# Tuning a nanobody against a Nif11-like domain

The target was a putative Nif11-like leader peptide domain protein from an unclassified Synechococcus: MTDSSPSNKLINFCKLLDESNDLQSQIKQATTPKQIIAIAASNGRKISYKELRIWSKELKAPYFPWAEKGNEWRRNFFS

The starting binder was this nanobody: QVQLQESGGGLVQAGGSLRLSCAKSGRGYSTYVMGWFRQAPGKEREFVAAIIWSDGTTNYADSVKGRFTILRDKGMNTAYLQMNSLEPEDTAVYYCAALLIDDSTDEFEEFWGQGTQVTVSS

This is the structural model for those sequences.
Amino acid sequence: MTDSSPSNKLINFCKLLDESNDLQSQIKQATTPKQIIAIAASNGRKISYKELRIWSKELKAPYFPWAEKGNEWRRNFFS
Amino acid sequence: QVQLQESGGGLVQAGGSLRLSCAKSGRGYSTYVMGWFRQAPGKEREFVAAIIWSDGTTNYADSVKGRFTILRDKGMNTAYLQMNSLEPEDTAVYYCAALLIDDSTDEFEEFWGQGTQVTVSS
Repeated sequence: MTDSSPSNKLINFCKLLDESNDLQSQIKQATTPKQIIAIAASNGRKISYKELRIWSKELKAPYFPWAEKGNEWRRNFFS
Repeated sequence: QVQLQESGGGLVQAGGSLRLSCAKSGRGYSTYVMGWFRQAPGKEREFVAAIIWSDGTTNYADSVKGRFTILRDKGMNTAYLQMNSLEPEDTAVYYCAALLIDDSTDEFEEFWGQGTQVTVSS
């Protein structure tokens, strides 16, 4: 089991997103978690599917695809 | 098994150009992202460029934008890094890296090349 806080890699990816409108647009348009992982990797950031899924409820910034969509939509995105 | 085969490094004068290649071989994995990192002596490894395999979206470190271009050839499973207007500060070992997905488990796995030296003399 991982601890109850996000990894430095996920935190660093979120900081990069906050600073880049282009990356925010790429993330908003993602239709699968694998696409988000690919976008992070294409910017030198490695994040895992499991960590992204675990923290998705706390990742509320408007550029995430599940922002403003409700919990059922978010769970389906990660199914 | 999967290997990333790098080539194209060497010694070049400032202002010159080099093209790096990274070819994926082996079965059982599909390419999602390929790219390069570099590490100069006494410095931390840094991201250089990467390309998303399916749609060709590219991303670059600020220090190389406008000078380096990453390209892919999906048929050859090969990425290329065209490096133009090289400066002495570009001197580093360049490592190809790939994010692949295991076709049987659907899990991502990171693979690295052996590294190739690029030396830019003034």

The site of interest took in the target's helical residues Q26, K34, I37, A38, I39, A41, S42, N43, Y49 and K50, along with loop residues G44, R45, K46 and S48. Numbering runs sequentially along each chain, not by an antibody scheme. All structures and binding effects here were computed, and would need experiments to confirm them.

Each trial changed the best design so far, which we'll call the reference. We began with a nanobody that could not be placed reliably on the target.

## 1. A50→V

We first enlarged A50 in the binder's CDR2, a residue with no known partner. The variant was predicted to bind worse and was dropped. It had no dependable placement either, so contacts could not tell us why.

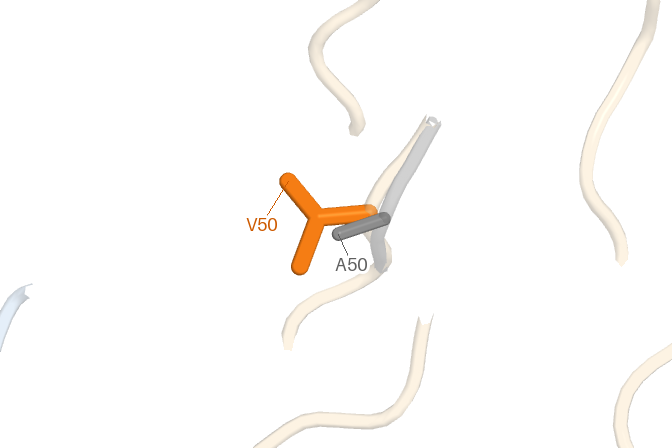
A50→V, with the old binder laid onto the new pose, the old side chain gray and the new one orange; target residues, blue in these close-ups, are too distant to appear. Each close-up shows one of several predicted models, with close polar atoms joined by dashes; the text counts only contacts that most of the models share.

## 2. N59→H

Next, an imidazole ring replaced the amide of N59, also in CDR2. With N59→H in place, the modelled binder underperformed the reference. Its position on the target remained uncertain.

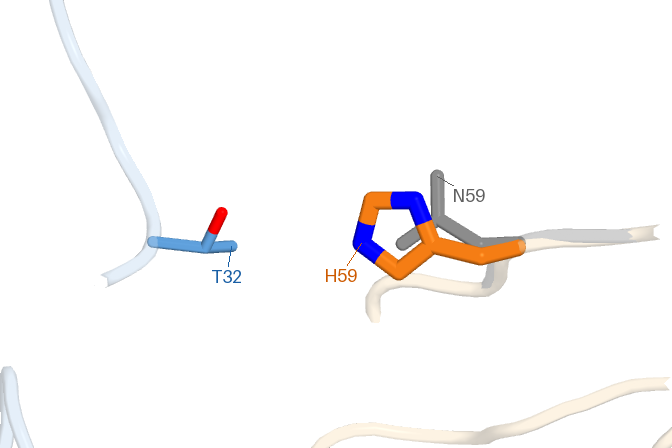
N59→H near target T32, with the old binder laid onto the new pose.

## 3. V33→E

In CDR1, the small hydrophobic V33 became an acid. For predicted binding, V33→E was detrimental. Burying a charge can be costly, but we had no trustworthy complex to show whether that happened.

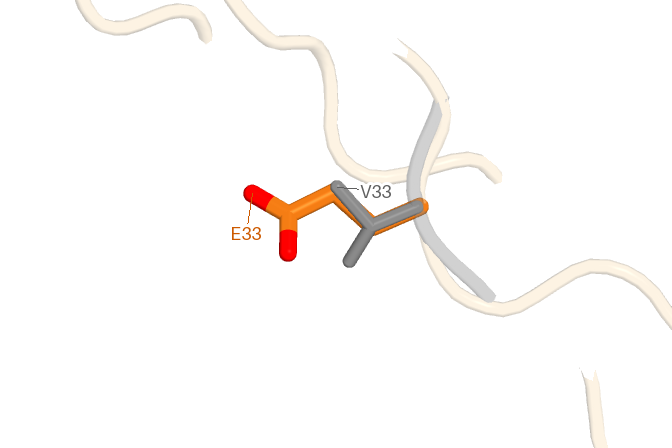
V33→E, with the old binder laid onto the new pose and no target residue close enough to draw.

## 4. I52→H + L99→W

Here two aliphatic side chains, in CDR2 and CDR3, became aromatic. The variant was expected to bind less well and was set aside. No clear binding mode emerged, and neither substitution could be singled out.

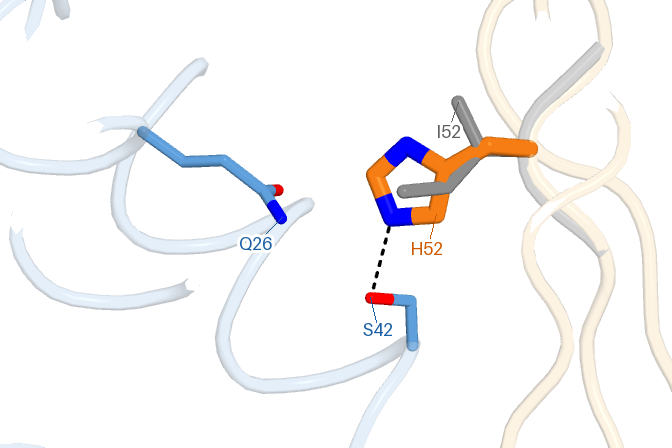
I52→H near target Q26 and S42, with the old binder laid onto the new pose.

## 5. D106→E

This substitution lengthened a CDR3 acid by one methylene. The binder was predicted to roughly match the reference, which stayed. The charge was conserved, and the placement was still unresolved.

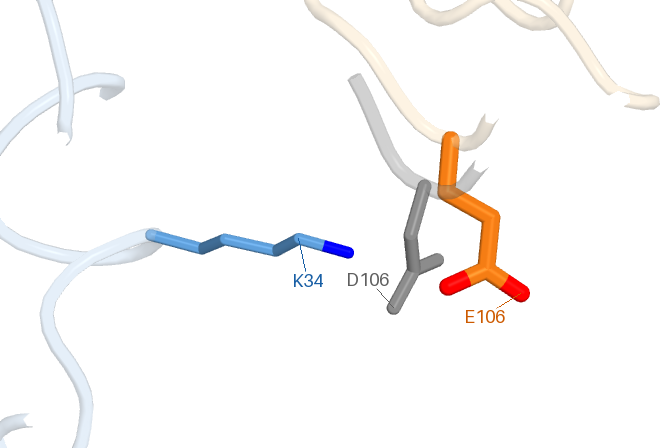
D106→E near target K34.

## 6. N59→A

We returned to binder position 59, now trimming the amide to a methyl group. The computed effect on binding was unfavorable. As with histidine, no firm complex explained it, though both results suggested that asparagine's size or hydrogen bonding mattered.

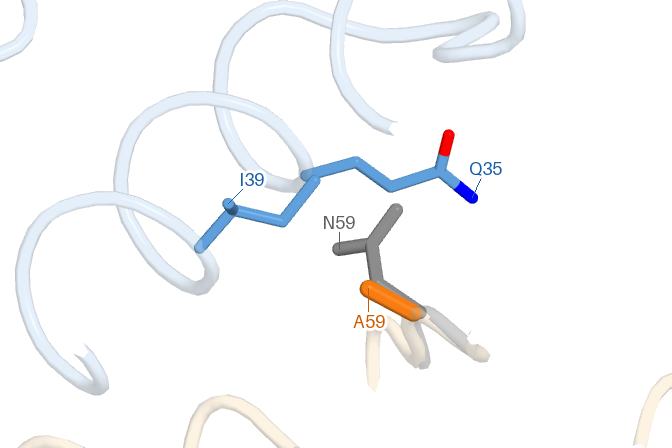
N59→A near target Q35 and I39, with the old binder laid onto the new pose.

## 7. N59→L + E110→Y

This trial made N59 hydrophobic and swapped a CDR3 acid for an aromatic ring. The variant was discarded as a weaker predicted binder. The result fitted a preference for asparagine at 59, but the tyrosine could also have been responsible, and there were no reliable contacts to consult.

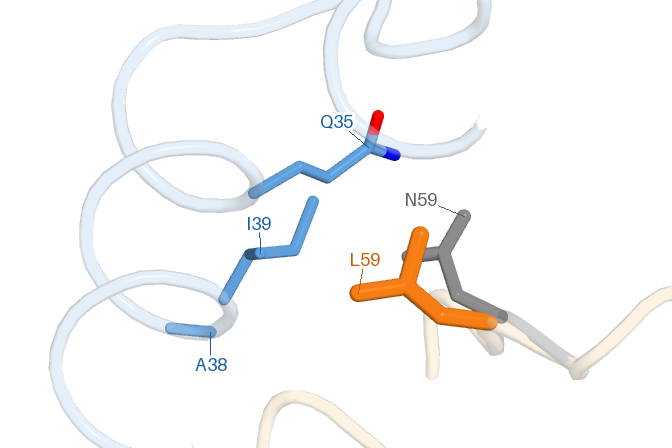
N59→L near target Q35, A38 and I39, with the old binder laid onto the new pose.

## 8. L99→G

What about removing the side chain of L99 in CDR3? With glycine there, the binder fell behind the reference in the prediction. Glycine gives up hydrophobic surface and loosens a loop, but the uncertain model could confirm neither explanation.

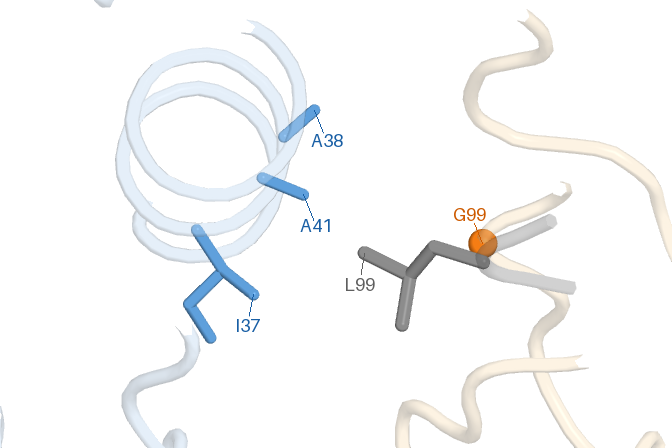
L99→G near target I37, A38 and A41.

## 9. I52→Y + L99→I

Now I52 gained a phenol ring, while L99 became its β-branched isomer. The pair was detrimental to modelled binding. The nanobody still had no settled position, and the two effects could not be separated.

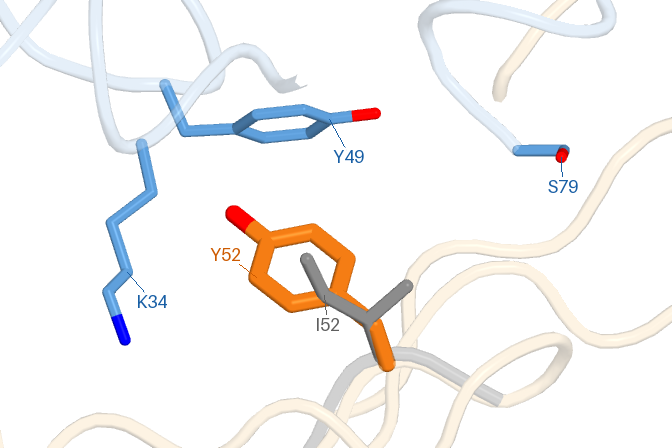
I52→Y near target K34, Y49 and S79, with the old binder laid onto the new pose.

## 10. L99→R

This time L99 became long and positively charged. The variant was predicted to bind worse, so the starting design remained the reference. Contacts again offered no explanation, but leucine had now been preferred over every replacement tried.

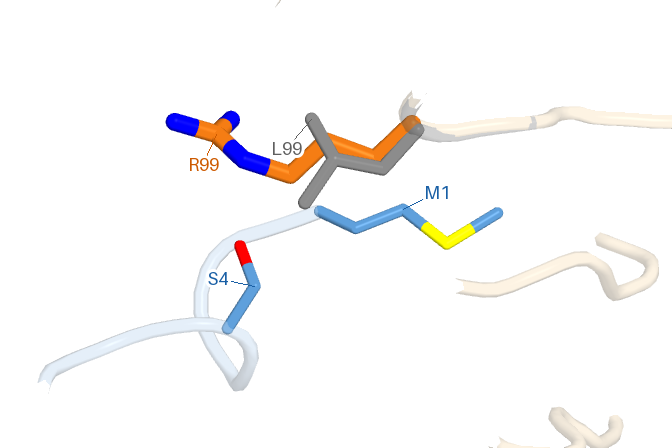
L99→R near target M1 and S4, with the old binder laid onto the new pose.

## 11. Y32→D

In CDR1, a short acid replaced the aromatic Y32, whose partners were unknown. With Y32→D in place, the binder was predicted to outbind the reference, and it became the new one.

We now had a credible complex, in which D32 formed a salt bridge with target K34. That charge pair plausibly helped fix the nanobody's orientation.

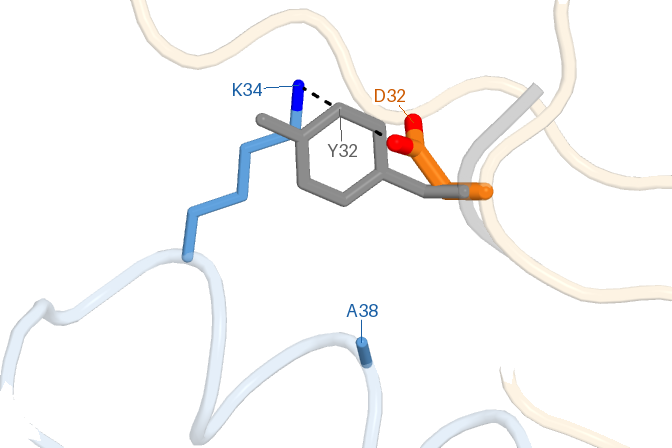
Y32→D near target K34 and A38.

## 12. D103→N

D103 in CDR3 rested against target K34 and Y49, and this substitution removed its charge while preserving its shape. For predicted binding, it was about neutral, so we kept the reference.

N103 only grazed K34 and no longer lay against Y49. Apparently this acid contributed little, despite being near the lysine.

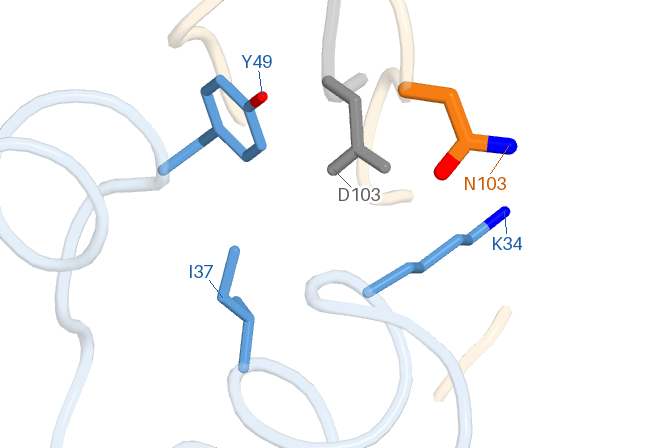
D103→N near target K34, I37 and Y49.

## 13. I101→W

Next came tryptophan at CDR3 position 101. The isoleucine there touched target K34, I37 and A38, and its backbone hydrogen-bonded to K34. The variant was predicted to bind better and was carried forward.

W101 kept contact with K34 and I37 and reached Y49, giving up A38 and the hydrogen bond. Its broad ring probably suited this patch of aliphatic and aromatic surface.

The interface also shifted elsewhere. Binder L99 met target K46, while binder E107 met S48 and hydrogen-bonded to the backbone of Y49. Binder V33, I52 and D103 lost contact with target A41, A38 and K34, respectively. So the gain may not have come from the ring alone.

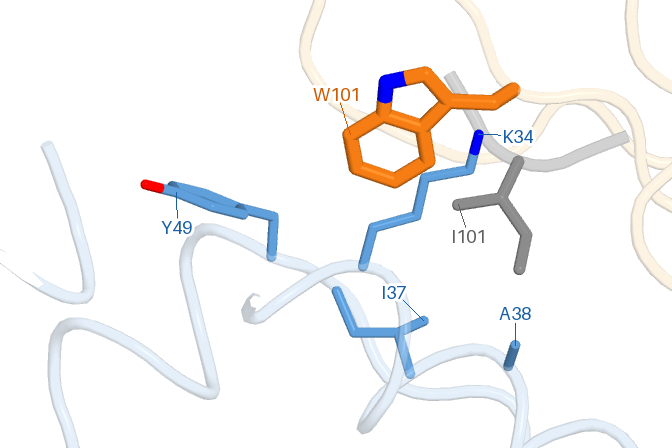
I101→W near target K34, I37, A38 and Y49.

## 14. D32→Y + I52→Y

This trial put tyrosine in place of both D32, the partner of target K34, and I52, which lay against target I39 and S42. The modelled binder fell far short of the reference.

The complex could no longer be placed with confidence. Tyrosine cannot form the salt bridge, so trial 11 offered a likely cause, although crowding at position 52 may have added to it.

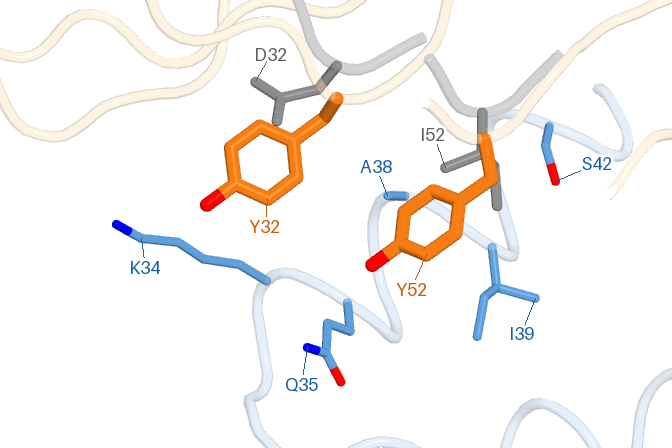
D32→Y + I52→Y near target K34, Q35, A38, I39 and S42.

## 15. I52→E + D106→Y

Here I52, beside target I39 and S42, became an acid, and D106, against target Y49, became aromatic. For computed binding, the combination was strongly detrimental.

The defined binding mode vanished even though D32 was retained. A carboxylate may have been unwelcome beside hydrophobic I39, or tyrosine too bulky beside Y49; this trial could not distinguish them.

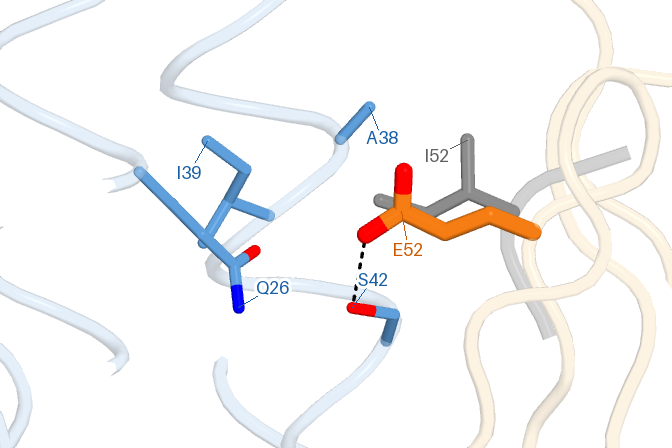
I52→E near target Q26, A38, I39 and S42.

## 16. A50→G + F108→L

Both substitutions made side chains smaller. Binder A50 sat against target S42. F108, in CDR3, covered target K34, I37 and A38, with a hydrogen bond from its backbone to K46. The variant was predicted to bind far better and became the reference.

G50 only brushed S42, and L108 retained just I37. However, binder V33 regained target A41, and framework F37 reached target G44. Removing bulk may have let the surfaces settle closer, which would also fit the poorer result with valine at 50. Neither substitution was tested alone, so the credit belonged to the pair.

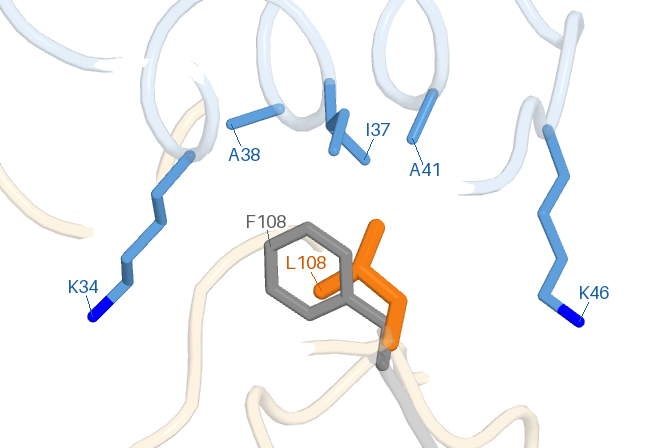
F108→L near target K34, I37, A38, A41 and K46.

## 17. E107→Q

E107 lay along target S48 and Y49 and hydrogen-bonded to the backbones of Y49 and K50. With its amide counterpart in place, the binder was expected to perform about as well as the reference, which we retained.

Q107 lost those hydrogen bonds and hardly reached S48. The contacts did not explain why this cost so little.

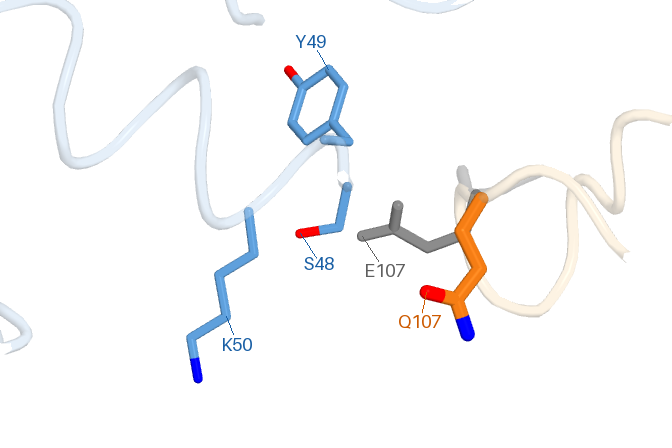
E107→Q near target S48, Y49 and K50.

## 18. E107→H + L108→D

In this trial, histidine replaced E107 beside target S48, Y49 and K50, and an acid replaced L108 against target I37. For predicted binding, the pair was detrimental.

H107 made no lasting contact, D108 scarcely met I37, and binder W101 came away from I37 and Y49. Since glutamine had shed contacts at 107 without penalty, a charge beside the hydrophobic patch was the likelier culprit, though histidine could not be cleared.

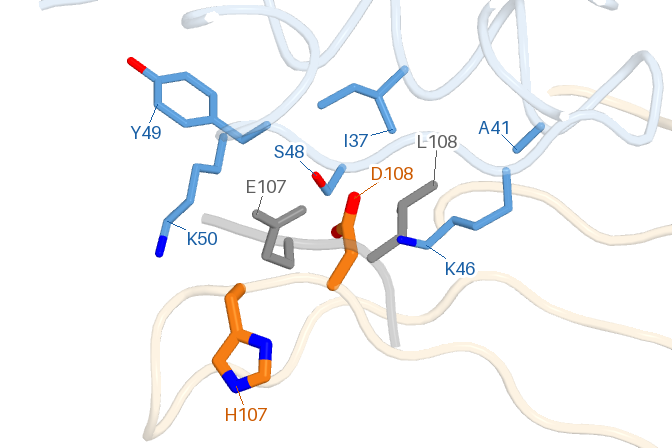
E107→H + L108→D near target I37, A41, K46, S48, Y49 and K50.

## What the target favored

The best design came from trial 16 and carried Y32→D + A50→G + I101→W + F108→L. It was predicted to bind far better than the start, with moderate confidence in its interface.

Its sequence was: QVQLQESGGGLVQAGGSLRLSCAKSGRGYSTDVMGWFRQAPGKEREFVAGIIWSDGTTNYADSVKGRFTILRDKGMNTAYLQMNSLEPEDTAVYYCAALLWDDSTDELEEFWGQGTQVTVSS

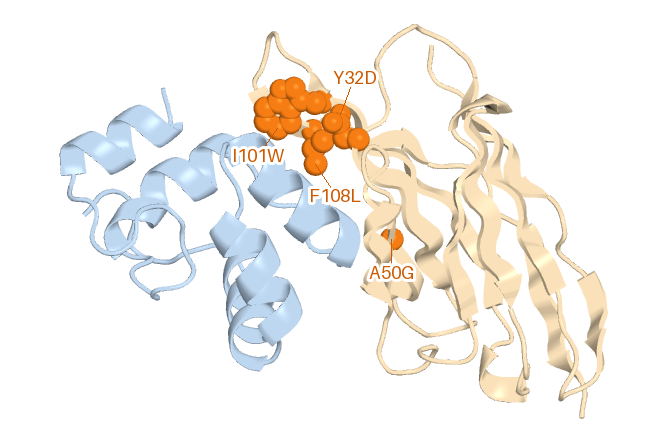
The final complex, with the target pale blue, the binder pale orange and the side chains that differ from the start as orange spheres.

The predictions favored an acid at binder position 32 to pair with target K34, and a broad aromatic at 101 across K34, I37 and Y49. They also favored glycine at 50 together with leucine at 108, the latter against target I37.

Several original residues completed the modelled interface. Binder V33 lay against target A38, A41 and S42, I52 against I39 and S42, and L99 against K46, all supplying aliphatic surface. Binder N59 hydrogen-bonded to S42, which may explain why its replacements fared poorly. Framework F37 and F47, never varied, covered the target's S42–G44 stretch between them. Among the CDR3 acids, D103 and E107 could each become an amide with little predicted effect.

The predictions argued against giving up D32 or N59, enlarging position 50, placing an acid at 33, or putting glycine or arginine at 99. Rings or an acid at 52, and an acid at 108, also looked unfavorable, though only in combination with other substitutions. Overall, they favored one well-placed salt bridge beside a close-fitting, largely uncharged surface.